A binder for this site on the DUF2750 domain-containing protein from Paenibacillaceae faces a mixed surface. Aromatic and aliphatic side chains, which gain from being buried, lie beside acidic and amide groups, which give up water at a cost. The chemical problem is to cover the first kind while accommodating the second.

Target sequence: MNKKEFEAVIKLPANVRYEYFIKKVADYEEVWGLYDNGWAVTSDPNGDLLLPFWPKKEFAEACAIEEWKNYNAESIDLSGFIEEFLPQLKKDGIKPSIFFNNDDSAVLEVNTLIEDIETEFEKY

The binder is a nanobody (VHH), with this starting sequence: QLQLVESGGGLVQAGGSMRLSCAASGSTLFFRMGWHRQAPGKQRELVAAIDFQSTEYDDSVKGRFTISRDNTKNTVYLQMNSLKVEDTAVYYCARYSTLSNVADYWGQGTQVTVSS

Backbone model:
Amino acid sequence: MNKKEFEAVIKLPANVRYEYFIKKVADYEEVWGLYDNGWAVTSDPNGDLLLPFWPKKEFAEACAIEEWKNYNAESIDLSGFIEEFLPQLKKDGIKPSIFFNNDDSAVLEVNTLIEDIETEFEKY
Amino acid sequence: QLQLVESGGGLVQAGGSMRLSCAASGSTLFFRMGWHRQAPGKQRELVAAIDFQSTEYDDSVKGRFTISRDNTKNTVYLQMNSLKVEDTAVYYCARYSTLSNVADYWGQGTQVTVSS
Repeated sequence: MNKKEFEAVIKLPANVRYEYFIKKVADYEEVWGLYDNGWAVTSDPNGDLLLPFWPKKEFAEACAIEEWKNYNAESIDLSGFIEEFLPQLKKDGIKPSIFFNNDDSAVLEVNTLIEDIETEFEKY
Repeated sequence: QLQLVESGGGLVQAGGSMRLSCAASGSTLFFRMGWHRQAPGKQRELVAAIDFQSTEYDDSVKGRFTISRDNTKNTVYLQMNSLKVEDTAVYYCARYSTLSNVADYWGQGTQVTVSS
């Protein structure tokens, strides 16, 4: 994707970037995170742990800055994401943070994220 | 629930080789995986670990043991060469949490006995 398209997408409101994420993940059947001896996490203002996910590698790489500068973008296949990763995330008390853009993200419960992905996937 | 099943253990002479396998009922790719061992009367100890970026070994096994995985089979391996009597233990496969700080899932273990 070219620089103008990239910059336009990251400037969309978090709820619109969430819809983009759902469509792209269902279409490409992969999800991206940042990894360096463990998956990258951050905290919300209440101290709750959040784990960011991106629809494409370049969006994750754009967030590999500051404390995450040594992190690498790693892909997770969609079936592994739903069947293995998200259940582990819920067990660990960590919430998914969808399409962080260095400003905000959509934060939601694991079960809601699974339902939204499965609903979108049924369209294919 | 994720299940981990170790195999490949048994009796081997000192100086010999053995390969352990850990078959997982789900993907192991996204998480740190480890081989641990427990000798009689001792605490369970990490032997080797693998993730996306690196492998890690206890000093007592460096150069003799190699951890690897086959992502298409959801299987993690421990190749053990130049085995010593002190390597005798039950060997356990483990999958770590999202933060890679605690092992959440364990196999039932496979006995490795090294005779002199």

All structures and binding outcomes described here come from a structure prediction model, and none has been measured. Residues are numbered sequentially along each chain, without an antibody numbering scheme. Edits are always in the binder, and each mutant is compared with the parent, meaning the best design so far.

## Mutant 1: F30L+F31L+T98E

In CDR1, F30 rests against target I76, G80 and F85 and makes a backbone hydrogen bond to target W39, while F31 lies on target E84, F85 and Q88. In CDR3, T98 touches target W39 and hydrogen-bonds to target D92.

The three edits are predicted to impair binding severely, leaving no reliable model of the complex. A glutamate beside target D92 could be repelled, and leucines cover less surface than phenylalanines, but these effects cannot be separated.

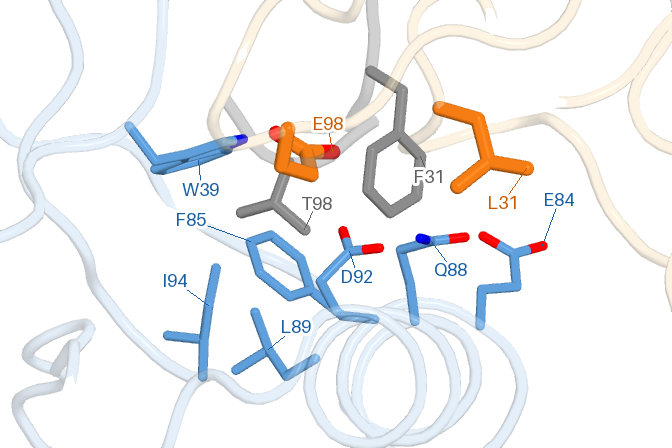
T98E and F31L near target W39, F85, Q88 and D92, with old side chains in gray, new ones in orange and target residues in blue. Only one of the repeated predictions is pictured each time, with dashes for its possible hydrogen bonds; the text goes by what most predictions agree on, which may be fewer bonds.

## Mutant 2: S97Y

S97 in CDR3 only grazes target Q88 and D92. A tyrosine here is predicted to impair binding greatly, and the nanobody no longer docks in a well-defined way. The likely cause is that the ring crowds the interface or distorts the loop. A lightly contacting residue does not necessarily have room to grow.

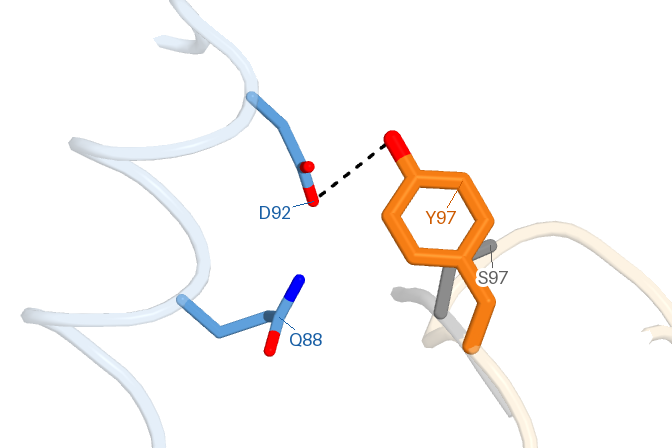
S97Y beside target Q88 and D92.

## Mutant 3: F31A+L99A+Y105P

F31 covers the target helix at E84, F85 and Q88, L99 sits against target V41 and I94, and Y105 brushes target Q88 and K91.

Predicted binding is strongly impaired, with no trustworthy geometry to inspect. The alanines remove hydrophobic surface from separate patches, and proline restricts the CDR3 backbone. Any of these could be responsible.

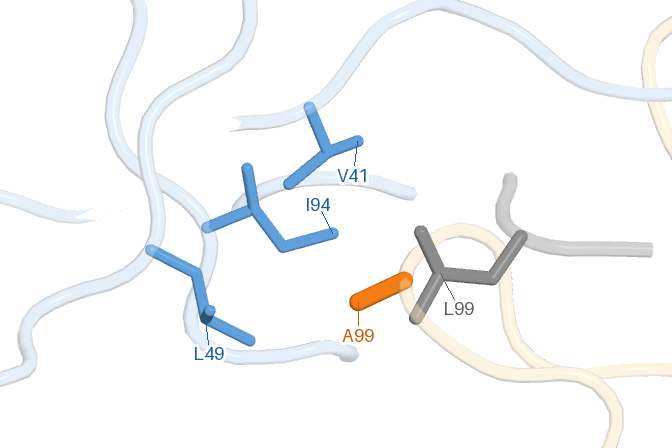
L99A with target V41, L49 and I94.

## Mutant 4: Q53G+D104W+Y105K

Q53 in CDR2 leans on target Y35 and hydrogen-bonds to the backbone of target Y35 and N37. D104 hydrogen-bonds to target Q88 and lies close to target D92, while Y105 makes only glancing contact.

This combination is predicted to impair binding by a wide margin, and its placement is uncertain. Loss of the glutamine's bonds and the bulk of tryptophan are both plausible causes.

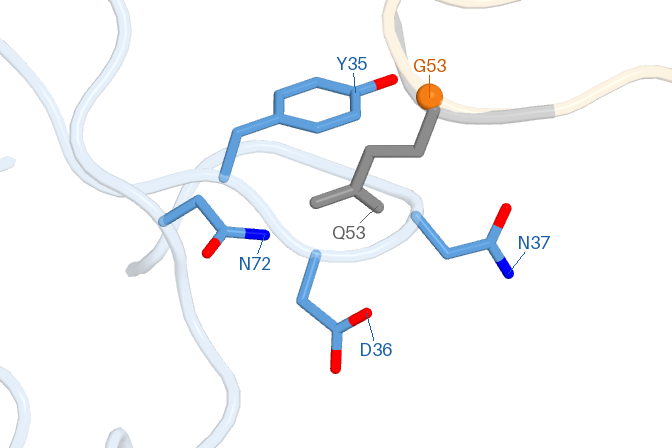
Q53G, overlaid on the parent's pose, near target Y35, D36, N37 and N72.

## Mutant 5: G26I+D51K+D104N

G26 lies at the fringe of the site, by target E84. D51 contacts target Y35 and hydrogen-bonds to it, and D104 bonds to target Q88.

The model predicts a large impairment and finds no convincing bound arrangement. Lysine reverses the charge at position 51 and cannot accept a hydrogen bond as aspartate does, while isoleucine may restrict CDR1. The mild-looking D104N cannot be judged in this company.

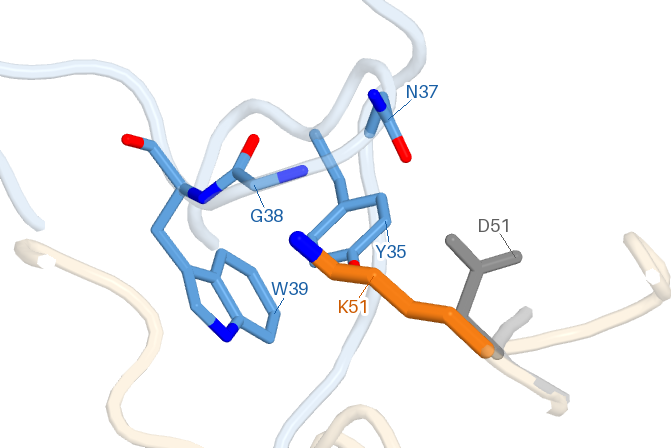
D51K, overlaid on the parent's pose, near target Y35, N37 and W39.

## Mutant 6: D104Q

D104 hydrogen-bonds to target Q88, but holds its negative charge near that of target D92. Changing it to neutral glutamine is predicted to impair binding.

Q104 bonds to both target Q88 and D92, which looks favorable locally. Elsewhere, however, F31 loses contact with target F85, and T98 with target W39. The longer side chain may make its bonds at the expense of nearby packing.

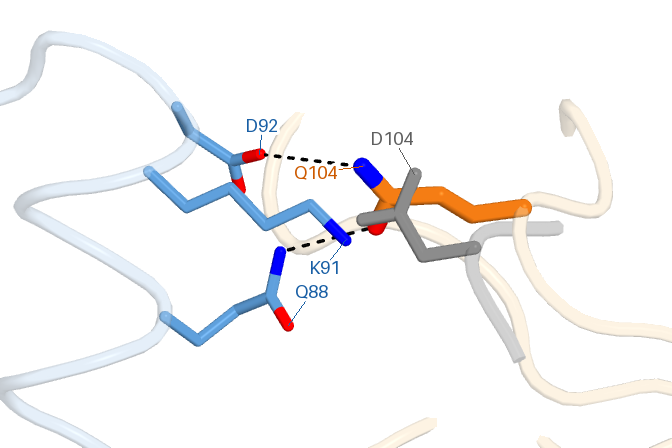
D104Q with target Q88, K91 and D92.

## Mutant 7: R32D

R32 in CDR1 has only a marginal contact with target Y35. Reversing its charge is predicted to impair binding sharply, and no dependable complex emerges. That small contact does not explain the result. Arginine may support the binder's own loops, or its charge may suit this acidic site at a distance.

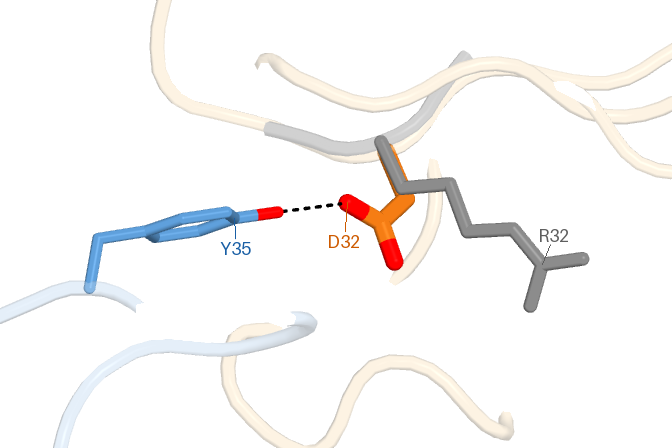
R32D beside target Y35.

## Mutant 8: D104S

The parent is still the starting design, with D104 bonded to target Q88 and close to target D92. Serine is predicted to improve binding greatly, and this mutant becomes the parent.

S104 keeps the hydrogen bond to target Q88 without bringing a carboxylate near target D92. Glutamine also removes the charge, so neutrality alone is not enough. The position seems to suit a residue that is both uncharged and small.

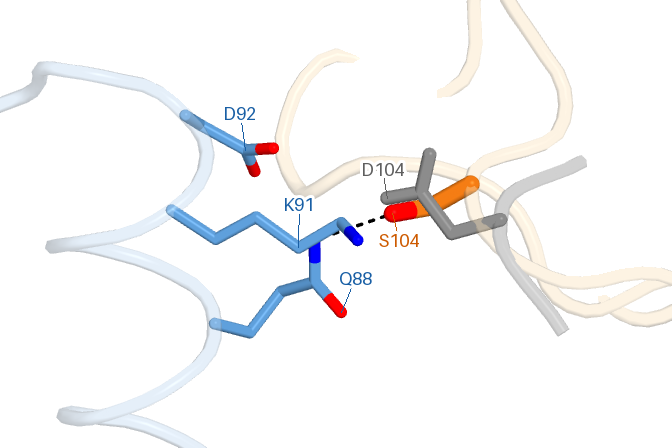
D104S with target Q88, K91 and D92.

## Mutant 9: S54Q+L99H

S54 just reaches target N37, whereas L99 occupies the nonpolar patch formed by target V41 and I94. Together, the edits are predicted to impair binding heavily.

Q54 remains peripheral. H99 keeps target V41 but exchanges target I94 for L49. A flat, polar imidazole probably fits this aliphatic patch less well than leucine, although a contribution from S54Q cannot be excluded.

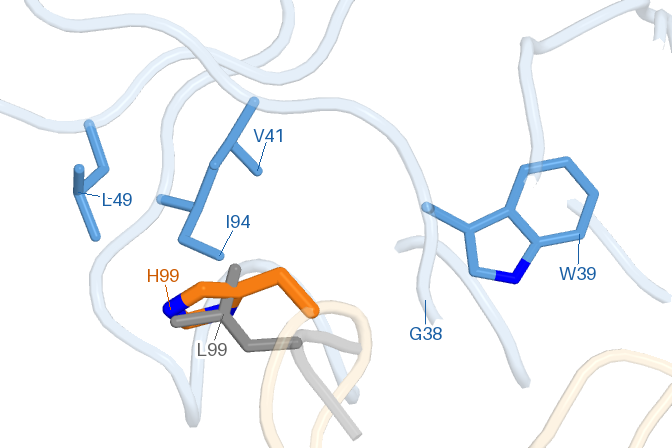
L99H among target W39, V41, L49 and I94.

## Mutant 10: L99D+S104G

These edits replace the leucine on target V41 and I94 and the serine bonded to target Q88. Predicted binding falls far below the parent's.

D99 retains only target V41, and G104 has no stable contact. The polar network also shifts: binder R95 moves its salt bridge from target E84 to D92, Q53 leaves the target backbone for target E74, and S27 bonds to target E84. Burying a carboxylate and losing the serine's bond could each unsettle the interface, and the new bonds apparently do not compensate.

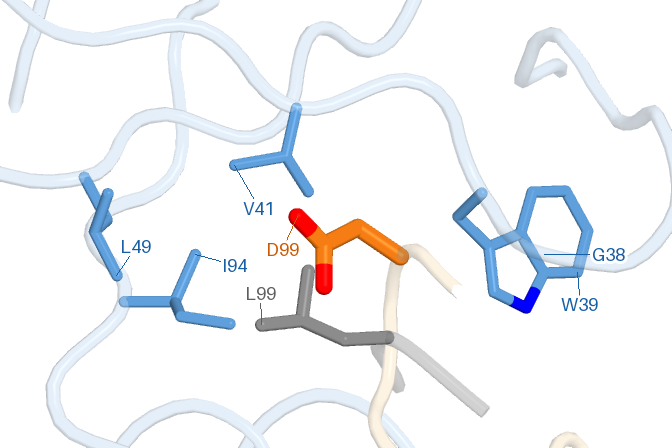
L99D among target W39, V41, L49 and I94.

## Mutant 11: L29S+F52L

L29 in CDR1 makes no lasting contact with the target, and F52 in CDR2 lies against target Y35 and W39. The pair is predicted to improve binding, and both edits pass into the new parent.

L52 keeps both aromatic partners and also touches target E74, while S29 remains unengaged. S104 gains a backbone hydrogen bond to target K91, but the bonds from D51 to target Y35 and from Q53 to target N37 disappear. Leucine may fit more easily against the rings, or serine may help by replacing an unused hydrophobic group. Neither edit is tested alone.

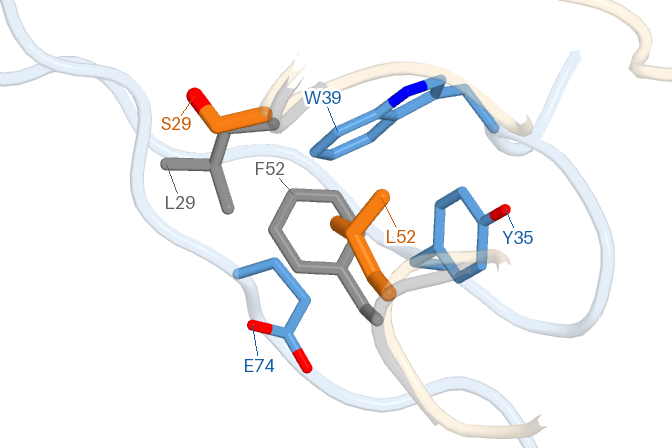
F52L and L29S, with target Y35, W39 and E74.

## Mutant 12: S104T

S104 now hydrogen-bonds to target Q88 and, through its backbone, to target K91. Threonine, which adds one methyl group, is predicted to impair binding.

T104 makes neither bond and only skims target Q88, K91 and D92. Branching so near the backbone probably disturbs the bonding geometry, consistent with a preference for a small side chain here.

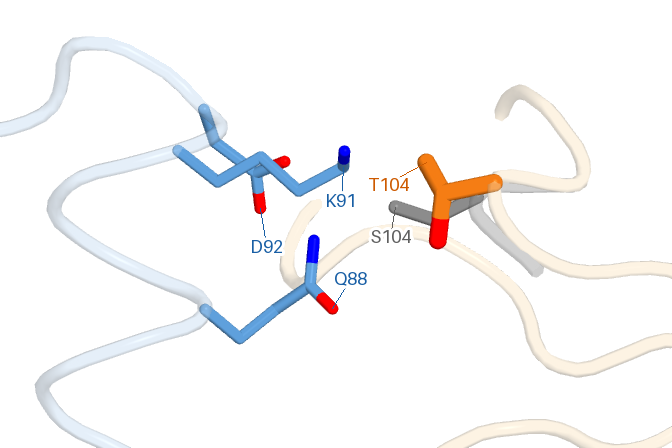
S104T with target Q88, K91 and D92.

## Mutant 13: F30G+F31L

F30 covers target I76, G80 and F85, and F31 covers target E84, F85 and Q88. Replacing both rings impairs predicted binding.

G30 keeps only the backbone bond to target W39, while L31 touches the same residues as F31. S29 gains a bond to target D77 and D51 regains its bond to target Y35. In CDR3, however, T98 loses a backbone bond with target W39 and its contact with target Q88, and S104 loses its bond to target K91. Thinner packing on the target helix is a plausible cause.

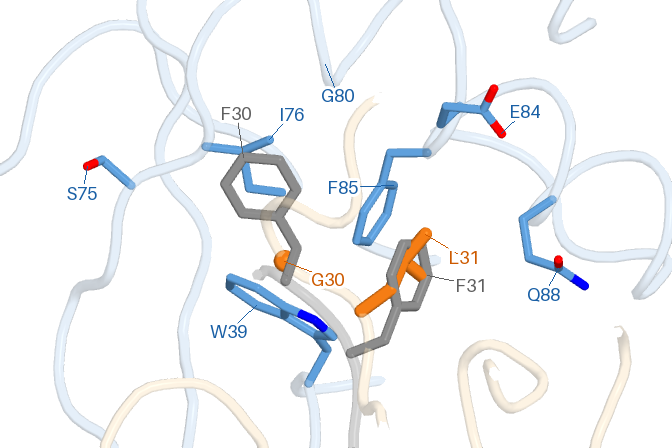
F30G and F31L near target W39, I76, E84, F85 and Q88.

## Mutant 14: F30G

Here only the ring lying on target I76, G80 and F85 is removed. Predicted binding is essentially unchanged, and the parent is kept.

The backbone bond to target W39 survives, as it needs no side chain. Bonds from S29 to target D77 and from D51 to target Y35 again appear, perhaps offsetting the missing ring and lost CDR3 contacts with target W39 and K91. Comparison with mutant 13 points to F31L as the harmful edit there, at least alongside G30. Leucine can reach the same neighbors as phenylalanine without serving as well.

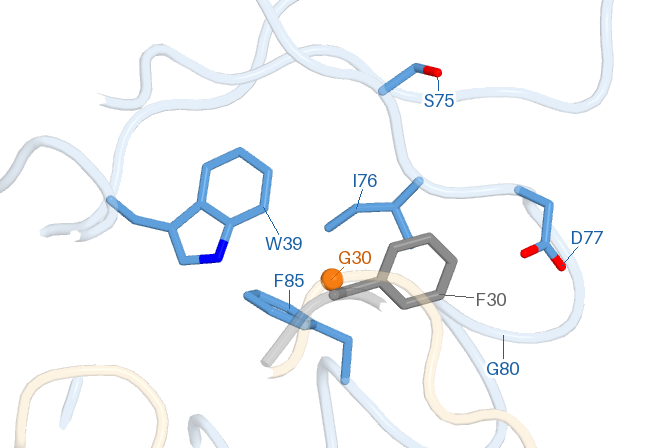
F30G near target W39, I76, D77, G80 and F85.

## Mutant 15: R95P

R95, at the base of CDR3, forms a salt bridge with target E84 and a hydrogen bond with target Q88. Proline is predicted to impair binding drastically, and the model cannot place the nanobody with confidence. Proline's side chain can supply neither interaction and may also distort the start of the loop, so both chemistry and shape could contribute.

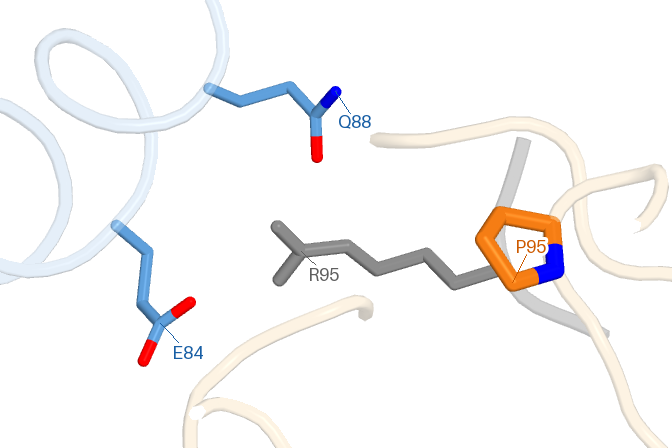
R95P, overlaid on the parent's pose, with target E84 and Q88.

## Mutant 16: F30K+R95E+S104E

In the parent, F30 lies on target I76, G80 and F85, R95 pairs with target E84, and S104 bonds to target Q88 and K91.

A severe loss of binding is predicted, with no credible complex. The glutamates would face target E84 and D92, and the lysine would sit on a nonpolar patch. Each is a plausible mismatch, though their shares are unknown.

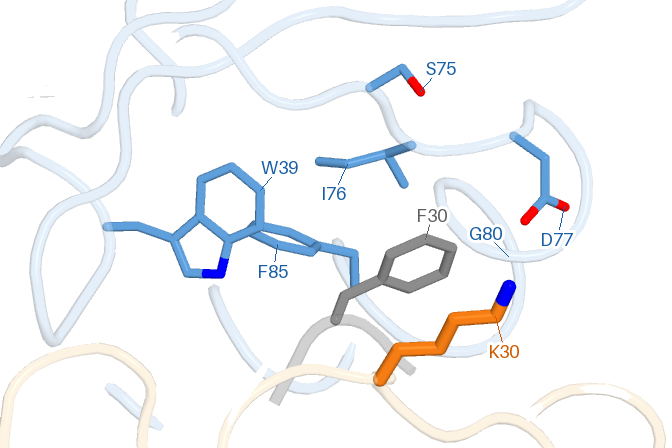
F30K, overlaid on the parent's pose, near target W39, I76, D77 and F85.

## Mutant 17: S29H+F30G+T98I

S29 has no steady partner, and F30 covers target I76, G80 and F85. T98 now lies against target F85, Q88 and L89 and hydrogen-bonds to target W39 and D92. These edits are predicted to improve binding, and all three are carried forward.

H29 rests on target I76 and hydrogen-bonds to the backbone of target S75 and D77, as well as to the D77 side chain. G30 keeps its bond to target W39. I98 gives up the bond to target W39 and the hydroxyl's bond to target D92, but holds its backbone bond to D92 and extends its packing to target I94. Elsewhere, D51 bonds to target Y35 again, while S104 and Y105 lose their hold on target K91.

Since F30G alone is neutral, the gain probably involves H29, I98 or both. Glycine may make room for histidine, and isoleucine may better match its largely hydrophobic surroundings.

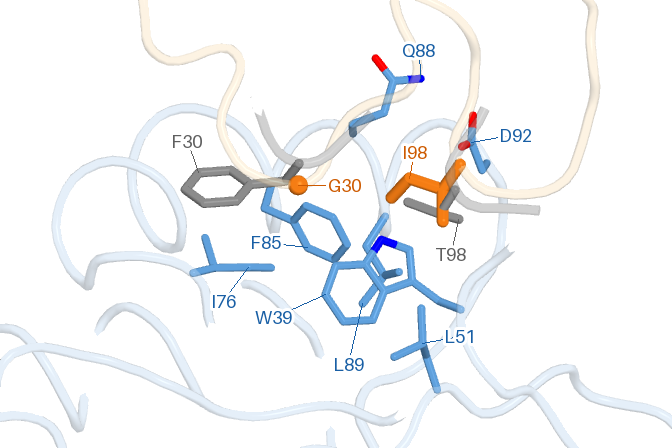
T98I and F30G among target W39, I76, F85, L89 and D92.

## Mutant 18: Q53T+S97G

Q53 contacts target Y35 and hydrogen-bonds to its backbone and to target E74, while S97 lightly touches target Q88 and D92. The edits leave predicted binding about the same and are not carried forward.

T53 stays against target Y35 without either bond, G97 remains marginal, and S104 gains a bond to target K91. The glutamine's bonds may be worth little more than bonds to water, or the other changes may offset their loss.

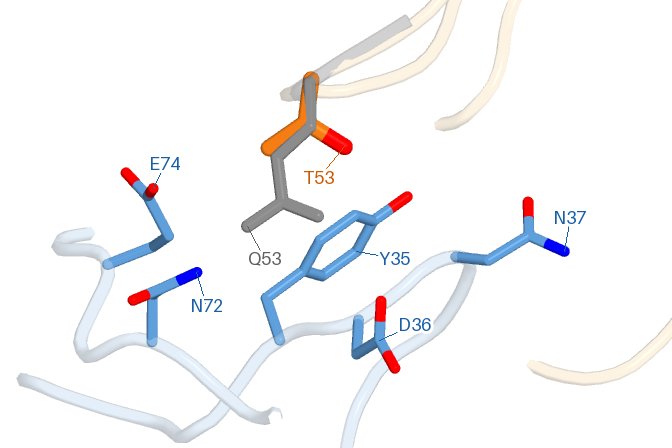
Q53T near target Y35, N37 and E74.

## What this target wants from a binder

The best design overall is mutant 17, which carries L29H+F30G+F52L+T98I+D104S relative to the start. It is predicted to bind far better than the starting design, and its interface is modelled with confidence.

Final sequence: QLQLVESGGGLVQAGGSMRLSCAASGSTHGFRMGWHRQAPGKQRELVAAIDLQSTEYDDSVKGRFTISRDNTKNTVYLQMNSLKVEDTAVYYCARYSILSNVASYWGQGTQVTVSS

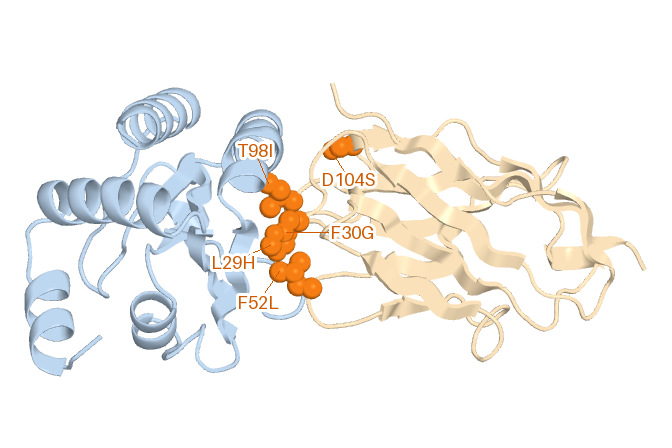
The whole final complex, with the target in pale blue, the binder in pale orange and side chains that differ from the start as orange spheres.

The predictions favor a hydrophobic center. Binder position 31 suits phenylalanine against the target helix, position 98 takes isoleucine among target F85, L89 and I94, and position 99 suits leucine on target V41 and I94. Leucine at position 52 covers target Y35 and W39, with binder D51 and Q53 alongside.

Around that center, they favor well-matched polar groups: arginine at 95 for target E84 and Q88, a small neutral serine at 104 for target Q88, and histidine at 29 for target S75 and D77. Position 30 can serve through its backbone alone. The support for binder H29, L52 and I98 comes only from combined edits.

The predictions disfavor acidic side chains facing target E84 or D92, polar replacements at 99, and longer or branched residues at 104. They also warn against a bulky ring at 97 and charge reversal at 32, even though both positions make little direct contact with the target.